# A Nanobody Interface on a Bacterial Methylated-DNA–Protein-Cysteine S-Methyltransferase

## The covered surface

The binder covers a patch of the target formed by parts of two helices, the loops beside them and a short stretch near the C-terminus. The patch is largely basic, with a single acidic side chain and several small or greasy residues among the lysines. The target is methylated-DNA--[protein]-cysteine S-methyltransferase from Bacteria, a member of a family that repairs alkylated DNA. The binder is a nanobody, and residue numbers simply count along each chain as shown.

Target sequence: MDFAKIVLEHVSKIPCGKVLTYKELASATGRPRAYRAVGNALHHNPRPLEVPCHRVIKSDGRVGGYIYGSKKKIGLLRQEGIKIEHGRIRNFTK

Starting nanobody sequence: QVQLVESGGGLVQPGRSLRLSCAASGYTLSDEAIAWYRQAPGKQRELVASIDKYGITYYADSVKGRFTISRDNGKNTVYLQMNSLKPEDTAVYYCNVGVEDYWGQGTQVTVSS

This is the structural model for those sequences.
């Protein structure tokens, strides 16, 4: 199976209101150091309404980029009950 | 000091089962993504199974339905139950804490008649 497809399949299972970091996703999908490849898979997500790429964030708790921009990503996360201040998830633990 | 120790490997006949353990010391596994990898001679290391902090699992196609990853947070240990073993499963098996990139030393599994 293509690595990008494995990444997107894993992301599709992240529950609403929960997040994974790029590092966690890379680890769970078999290339624990492939953060750039993970990011590319999420950036080229062909189904952004079905695969919730907005639930993948940076390891320091910053929300990071999104195909439709960081403002949209923050809005989606907030709709799911995640508290975000200054582009960072409040009380984030790695 | 963090240490991951794999155990439970061995020589078994095709069709038999083994259960691998990965015990951690100096590090708590409970909210970590943990993976089992394997490497056969002359081949690249490949992901076999993983479990993330939410319990979402992944299995390589070659082991799906035969292998089960699980964790026991009370024992700070992750397991790989390997059923219906085939000669193609012969490899050194490693556990990995991916976020911190910790690796064990590996345990040999040999499936041969």
């Amino acid at each position: 199976m293509d690595f990008a497809k494995i990444v997107l399949e894993h992301v599709s299972k992240i529950p609403c209101g929960k997040v994974l970091t790029y590092k966690e996703l890379a680890s769970a999908t078999g290339r624990p150091r492939a953060y750039r490849a993970v990011g590319n898979a999420l950036h080229h997500n062909p189904r952004p309404l079905e695969v919730p790429c907005h639930r993948v964030i940076k390891s320091d708790g910053r929300v990071g980029g999104y195909i439709y921009g960081s403002k949209k990503k923050i809005g989606l996360l907030r709709q799911e009950g995640i508290k975000i201040e200054h582009g960072r998830i409040r009380n984030f633990t790695k | 000091q963090v240490q991951l120790v794999e155990s439970g490997g061995g020589l078994v006949q095709p069709g038999r089962s083994l259960r691998l353990s990965c015990a951690a010391s100096g590090y708590t596994l409970s909210d970590e993504a943990i993976a089992w990898y394997r490497q056969a001679p002359g081949k690249q290391r490949e992901l076999v199974a993983s479990i993330d902090k939410y319990g979402i699992t992944y299995y390589a196609d070659s082991v799906k339905g035969r292998f089960t990853i699980s964790r026991d947070n009370g024992k700070n240990t992750v397991y790989l139950q390997m059923n219906s073993l085939k000669p193609e499963d012969t490899a050194v098996y490693y556990c990995n804490v991916g976020v911190e990139d910790y690796w064990g030393q590996g345990t040999q599994v040999t499936v041969s008649s």

Nothing here was tested at the bench: the structures were modelled, and each effect was called from a structure prediction model's score for the interface.

In the starting model, CDR2 did most of the work. Its residues reached Ile6, His10 and Lys13 on one target helix, Glu24 and Ala28 on another, and the loop from Pro15 to Leu20 between them. CDR3 lay over Lys23 and Glu24 and reached Arg33. The framework residues Tyr37 and Leu47 met Gly30. Each variant below was built on the current lead, which at first was this starting design.

## CDR2 and CDR3 over the two helices

The first variant carried Lys53Tyr in CDR2. Lys53 lay against the target's Leu20 and Glu24 and formed a salt bridge with Glu24. The variant was much less likely to bind, by the model, and the lead was kept. Tyr53 could not be placed reliably, so it has no contacts to describe. A likely reason is the loss of the positive charge opposite Glu24.

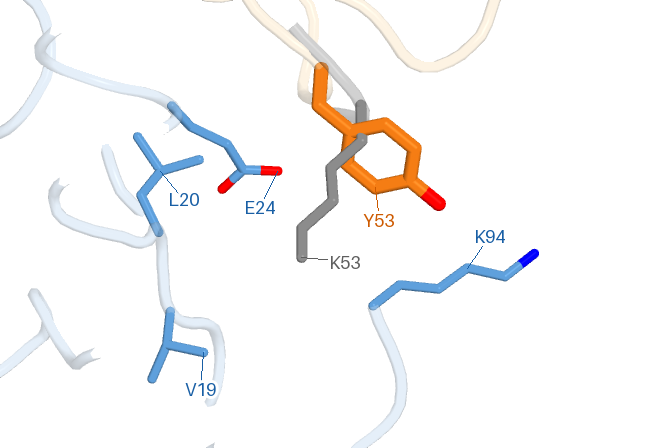
Close-up of Lys53Tyr with target residues Val19, Leu20, Glu24 and Lys94; the old side chain is gray, the new one orange and the target's residues blue. Dashes in these pictures mark polar contacts in a single prediction; a bond that most other predictions lack is treated as absent in the text.

The next variant was Asp52Gly/Asp101Glu. Asp52, in CDR2, hydrogen-bonded to the target's His10 and packed against it, while Asp101, in CDR3, formed a salt bridge with Arg33. The pair was predicted to bind far more weakly, and the lead stood. Neither new residue had a trustworthy position. Glycine has no side chain with which to reach His10, which probably mattered, although the two substitutions were not separated.

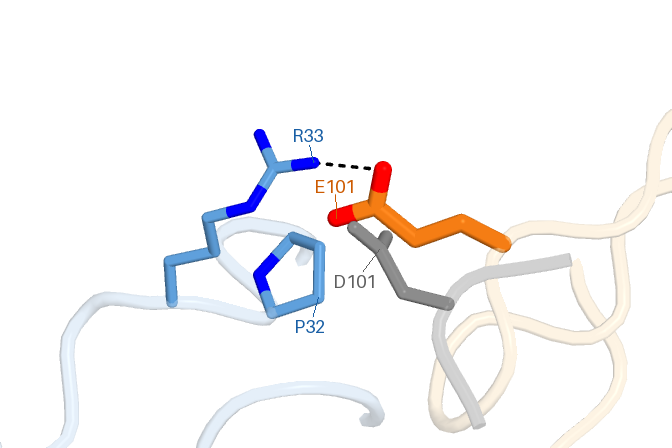
Close-up of Asp101Glu near target residues Pro32 and Arg33.

Tyr58Val altered the far end of CDR2, where Tyr58 packed on the target's Ile6. The model saw essentially no change in predicted binding, and the lead was not replaced. Val58 packed on His10 instead, and the binder's Ala33 now touched Ser27 and Ala28. The smaller nonpolar side chain seems to have found an equivalent resting place.

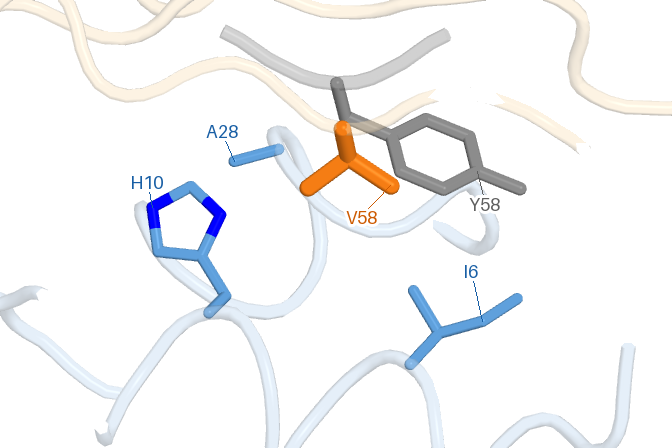
Close-up of Tyr58Val with target residues Ile6, His10 and Ala28.

Ser50Asp followed, also in CDR2. Ser50 sat against the target's Ala28 and hydrogen-bonded to its backbone. This variant was much less likely to bind, by the model, and was not carried forward. The modelled pose was too uncertain to read contacts from. Aspartate brings a charge and extra bulk to a spot that had held a small, neutral side chain, and that is the probable difficulty.

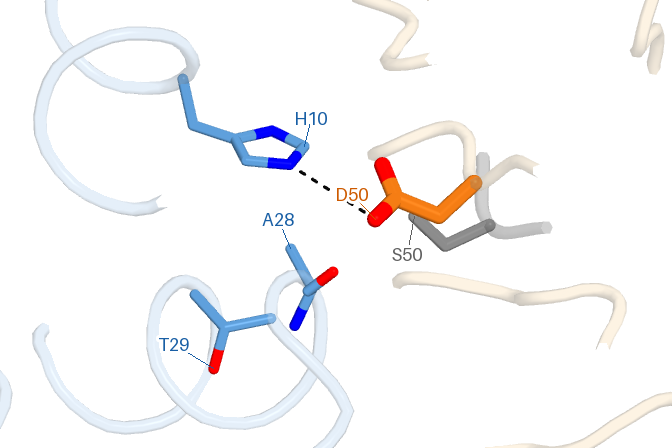
Close-up of Ser50Asp with target residues His10, Ala28 and Thr29.

Lys53Arg/Val99Ile/Asp101Asn changed three positions at once. Lys53 paired with Glu24 and packed on Leu20, Val99 in CDR3 packed on Lys23 and Glu24, and Asp101 held its salt bridge with Arg33. The combination was predicted to bind more weakly, so the starting design remained the lead. Arg53 kept the salt bridge and added a hydrogen bond to the backbone of Val19, but no longer packed on Leu20. Ile99 kept both of valine's contacts and made a backbone hydrogen bond to Ser27. Asn101 had only a marginal contact with Arg33. These mixed changes do not show which substitution was responsible.

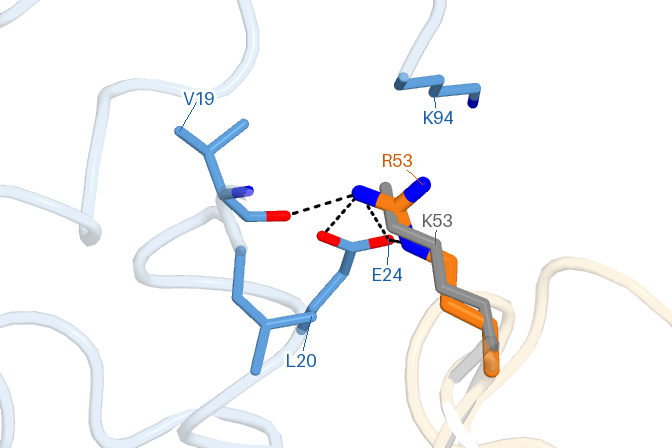
Close-up of Lys53Arg with target residues Val19, Leu20, Glu24 and Lys94.

## CDR1 alongside CDR2 and CDR3

Asp31Asn/Tyr54Trp paired a CDR1 position with one in CDR2. Asp31 had no lasting contact with the target. Tyr54 packed on Pro15, Lys18, Val19 and Leu20 and hydrogen-bonded to the backbone of Val19. The pair was predicted to bind more tightly and became the current lead. Trp54 kept the hydrogen bond and packed on Lys18 and Leu20, Asn31 came within light reach of Glu24 and Lys94, and the binder's Asp52 now packed on Leu20. Tryptophan's larger aromatic surface may suit this loop, but the two substitutions share the credit.

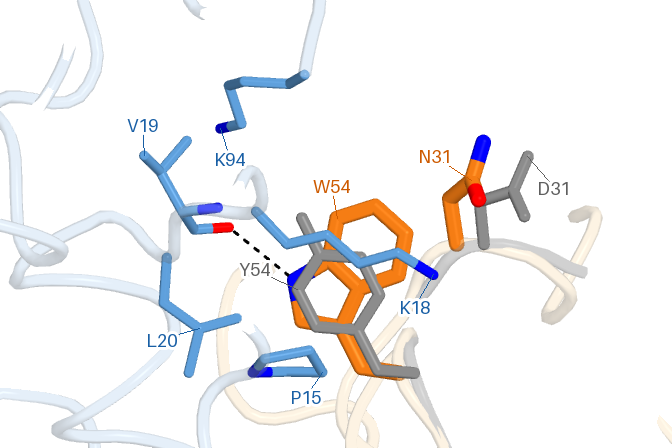
Close-up of Tyr54Trp and Asp31Asn with target residues Pro15, Lys18, Val19, Leu20 and Lys94.

Glu32Lys/Lys53Arg/Asp101Asn was then built on that lead. Glu32, in CDR1, had no steady partner on the target, Lys53 paired with Glu24 and packed on Leu20, and Asp101 bridged to Arg33. By the model, this variant was more likely to bind, and it became the new lead. Arg53 kept the salt bridge and the Leu20 contact and gained a hydrogen bond to the backbone of Thr93. Lys32 made only a fleeting contact with Lys94, and Asn101 had no firm contact. Arginine's retained charge and added hydrogen bond offer a plausible reason, though the gain belongs to the trio.

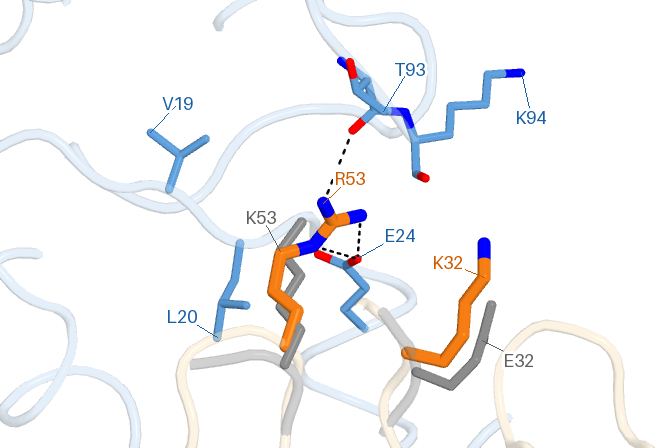
Close-up of Lys53Arg and Glu32Lys with target residues Val19, Leu20, Glu24, Thr93 and Lys94.

Ser50Tyr/Ile56Leu/Gly98Asn touched CDR2 twice and CDR3 once. Ser50 rested on Ala28 and hydrogen-bonded to its backbone, Ile56 packed on His10, Lys13 and Ile14, and Gly98 lay close to Ser27 and Pro32 without settling on either. The variant was predicted to bind more weakly and was set aside. Tyr50 packed on Ser27 and Ala28 and hydrogen-bonded to the backbone of Glu24, and Asn98 packed on Ser27 and hydrogen-bonded to it. Leu56, however, kept only Lys13, and Val99 lost Lys23. Tyrosine's bulk at position 50 may have disturbed its surroundings, but no substitution was tested separately.

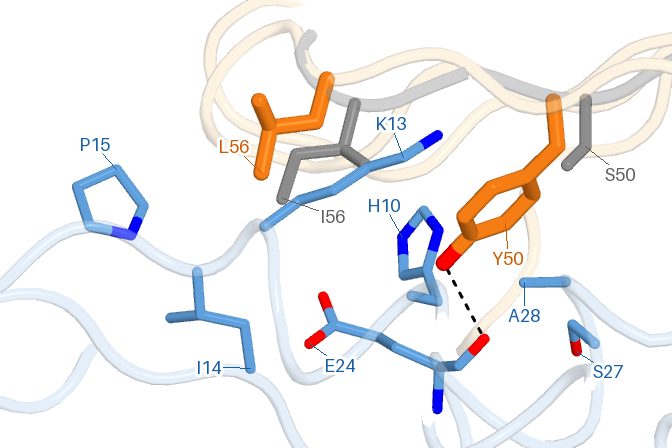
Close-up of Ile56Leu and Ser50Tyr with target residues His10, Lys13, Ile14, Pro15, Glu24, Ser27 and Ala28.

Lys32Glu/Val99Tyr returned to CDR1 and CDR3. Lys32 had its slight contact with Lys94, and Val99 packed on Lys23 and Glu24. The model rated the pair less likely to bind, and the lead was unchanged. Glu32 had no steady contact. Tyr99 still packed on Lys23 and made a backbone hydrogen bond to Ser27, but lost Glu24, while Arg53 no longer packed on Leu20. The larger side chain at position 99 may have fitted less well, though Lys32Glu could also have contributed.

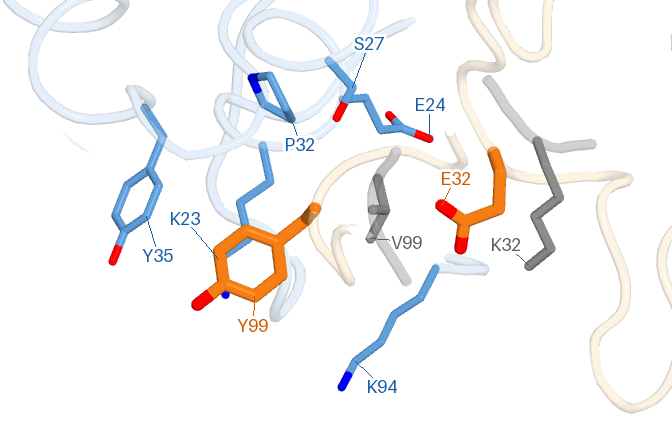
Close-up of Val99Tyr and Lys32Glu with target residues Lys23, Glu24, Ser27, Pro32, Tyr35 and Lys94.

## The CDR2 tip and the base of CDR1

Trp54Tyr was a single substitution. Trp54 packed on Lys18 and Leu20 and hydrogen-bonded to the backbone of Val19. The variant was predicted to bind more weakly, and Trp54 stayed in the lead. Tyr54 kept the hydrogen bond and touched Pro15 and Val19 as well as Lys18 and Leu20, so the list of contacts does not explain the loss. Tryptophan's larger aromatic surface remains a possible reason.

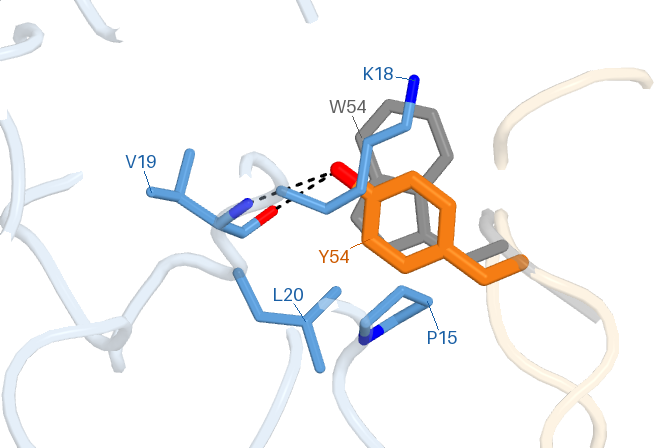
Close-up of Trp54Tyr with target residues Pro15, Lys18, Val19 and Leu20.

Arg53Asp, also alone, reversed a charge. Arg53 packed on Leu20, formed a salt bridge with Glu24 and hydrogen-bonded to the backbone of Thr93. By the model, binding became much less likely, and the lead held. No dependable placement emerged for Asp53. An acidic side chain facing the acidic Glu24 would be expected to repel it.

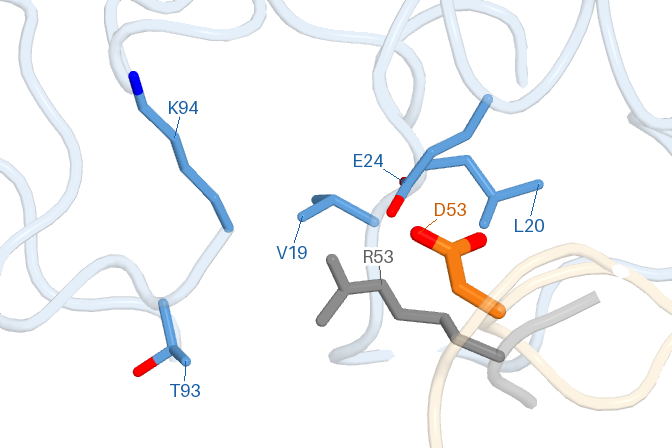
Close-up of Arg53Asp, laid onto the earlier design's pose, with target residues Val19, Leu20, Glu24, Thr93 and Lys94.

Ala33Val changed the end of CDR1, where Ala33 made only faint contact with Glu24 and Ser27. This variant was predicted to bind more tightly, and it took over as the current lead. Val33 packed firmly on Glu24, Ser27 and Ala28. The modestly larger nonpolar side chain probably filled space that alanine had left open. As the only substitution, it accounts for the predicted gain.

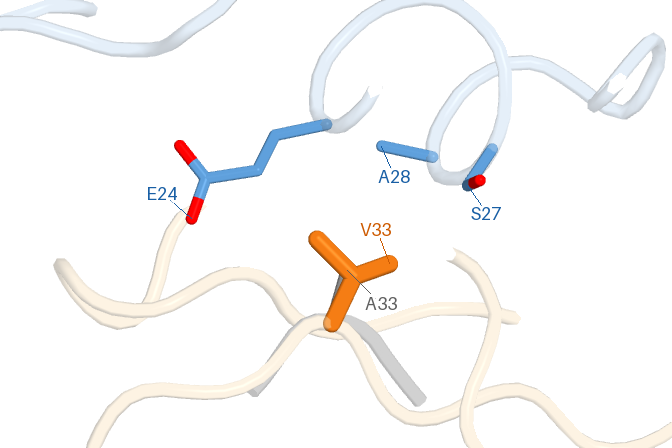
Close-up of Ala33Val with target residues Glu24, Ser27 and Ala28.

Trp54Gln was tested on the Val33 lead. Trp54 still packed on Lys18 and Leu20 and hydrogen-bonded to the backbone of Val19. The variant was less likely to bind, by the model, and was dropped. Gln54 reproduced all of those contacts, but Arg53 exchanged Leu20 and the Thr93 backbone for Glu24 packing and the Val19 backbone. Glutamine lacks an aromatic ring, which may be what was missed.

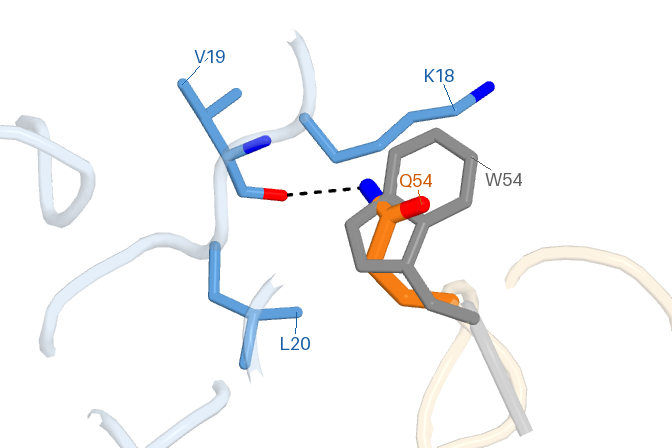
Close-up of Trp54Gln with target residues Lys18, Val19 and Leu20.

## The His10 side and its surroundings

Asp52Lys reversed the charge at another CDR2 position. Asp52 hydrogen-bonded to His10 and packed on Leu20. The model predicted far weaker binding, and the lead kept its aspartate. Lys52 had no reliable pose. A positive side chain is probably unwelcome on this largely basic surface.

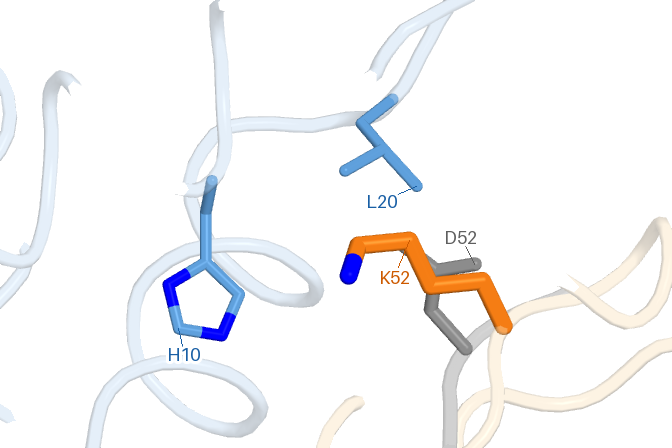
Close-up of Asp52Lys with target residues His10 and Leu20.

Ile56Met/Val99Asp combined CDR2 with CDR3. Ile56 packed on His10, Lys13 and Ile14, and Val99 on Lys23 and Glu24. The pair was predicted to bind more weakly and was not adopted. Met56 kept its contacts and added Pro15, and Asp99 formed a salt bridge with Lys23. Against this, Asn31 lost a hydrogen bond to the backbone of Lys94. A negative charge near Glu24 may have offset the new salt bridge, but the effects were not separated.

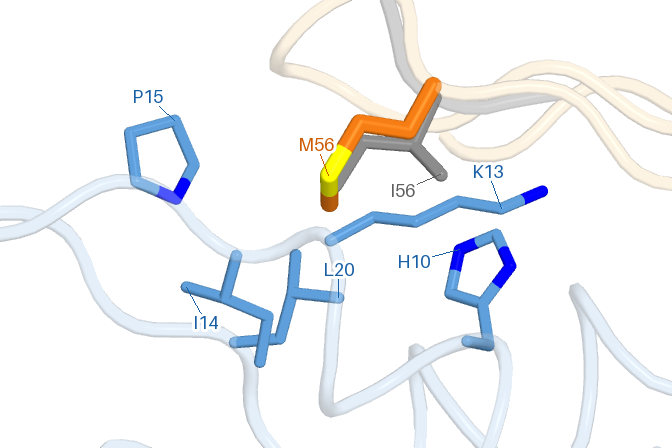
Close-up of Ile56Met with target residues His10, Lys13, Ile14, Pro15 and Leu20.

Asn31Phe/Asp52His came next. In the lead, Asn31 hydrogen-bonded to the backbone of Lys94, and Asp52 hydrogen-bonded to His10 and packed on Leu20. The variant was much less likely to bind, by the model, and the lead remained. Phe31 only grazed Glu24. His52 packed on His10, Leu20 and Ala28 without a hydrogen bond, while Ser50, Trp54 and Ile56 each gave up a packing contact. Losing aspartate's negative charge beside His10 is a likely contributor, with Phe31 possibly another.

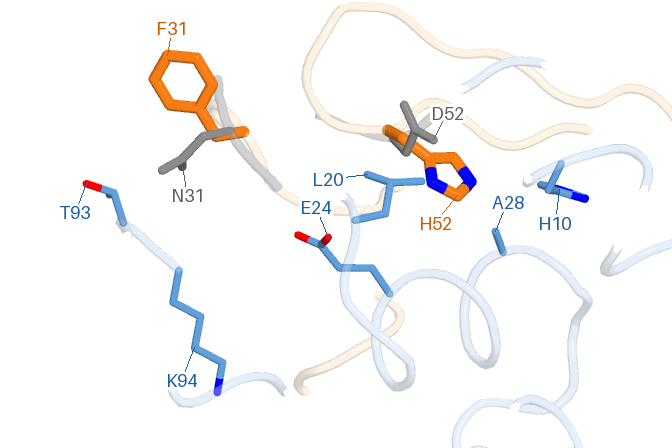
Close-up of Asp52His and Asn31Phe with target residues His10, Leu20, Glu24, Ala28, Thr93 and Lys94.

Asn31Asp/Tyr58Leu/Gly98Glu spanned all three CDRs. Asn31 hydrogen-bonded to the backbone of Lys94, Tyr58 packed on Ile6, and Gly98 made a weak contact with Ser27. The trio was predicted to bind more weakly, leaving the lead in place. Leu58 packed on Ile6 and Thr29, and Glu98 on Ser27 and Pro32, but Asp31 kept only loose contacts with Glu24 and Lys94, and Val99 lost Glu24. Extra negative charge near Glu24 may have hurt, though the culprit is not isolated.

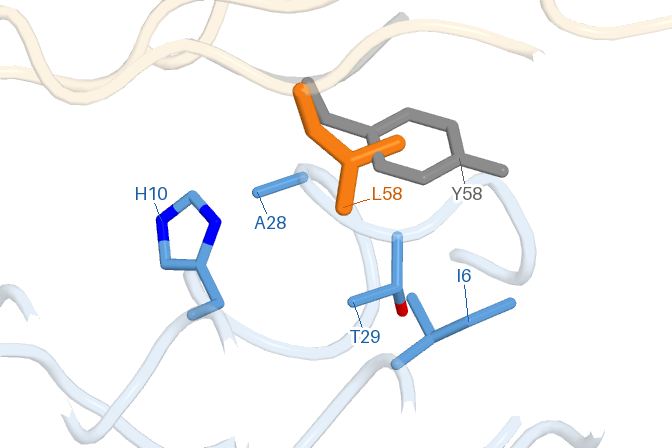
Close-up of Tyr58Leu with target residues Ile6, His10, Ala28 and Thr29.

Val33Phe/Tyr58Val joined CDR1 to CDR2. Val33 packed on Glu24, Ser27 and Ala28, and Tyr58 on Ile6. The model predicted much weaker binding, and the lead was retained. Phe33 kept Ser27 and Ala28 but lost Glu24, and Val58 moved to His10. Asn31 lost its hydrogen bond to Lys94, and Ser50 lost both contacts with Ala28. Because Tyr58Val alone had been neutral in the starting design, the bulk of Phe33 is the likelier cause, though not a proven one.

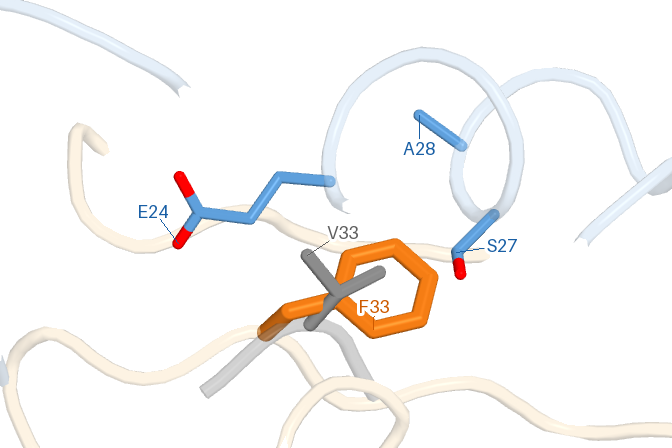
Close-up of Val33Phe with target residues Glu24, Ser27 and Ala28.

## The resulting design

The best design overall was the lead established by Ala33Val. It differs from the start by Asp31Asn/Glu32Lys/Ala33Val/Lys53Arg/Tyr54Trp/Asp101Asn, and is predicted to bind much more tightly than the starting nanobody.

Final nanobody sequence: QVQLVESGGGLVQPGRSLRLSCAASGYTLSNKVIAWYRQAPGKQRELVASIDRWGITYYADSVKGRFTISRDNGKNTVYLQMNSLKPEDTAVYYCNVGVENYWGQGTQVTVSS

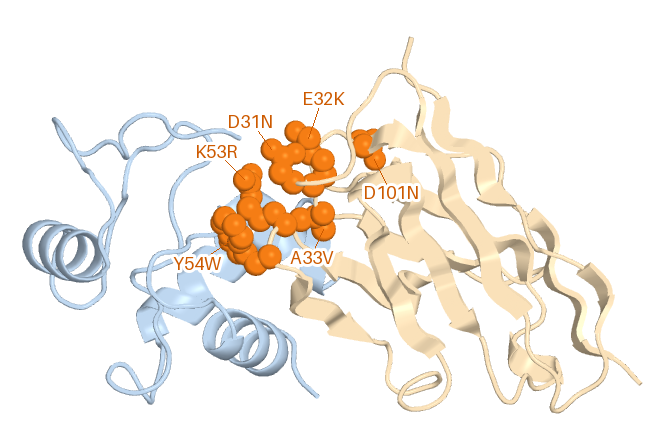
The whole final complex, with the target pale blue, the binder pale orange and the side chains that differ from the start shown as orange spheres.

## What this target wants from a binder

The predictions favor a binder that answers Glu24 with a positive charge. Position 53 did this best as arginine, while tyrosine and aspartate there were each strongly disfavored. Beside His10, they favor aspartate at position 52: glycine, lysine and histidine all accompanied large predicted losses, though only lysine was tested alone.

Against Ala28, position 50 calls for a small, neutral side chain such as serine. Aspartate was strongly disfavored there, and tyrosine appeared in a weaker combination. Position 33 favors valine, which fills more space than alanine; phenylalanine is probably too large. Over Lys18 and Leu20, position 54 favors tryptophan above tyrosine or glutamine, even where the contacts looked similar.

Other preferences are less certain. Asparagine at position 31, isoleucine at 56, glycine at 98 and valine at 99 all belong to the best design, but their replacements were tried only in combinations. Position 58 tolerated valine in the starting design, so a nonpolar contact there may suffice. The value of the Arg33 salt bridge is unresolved, since Asp101Asn appeared in both a weaker and a stronger variant.

Overall, the predictions advise against acidic side chains facing Glu24, added positive charge beside His10, and bulky residues where the binder lies close to Ser27 and Ala28.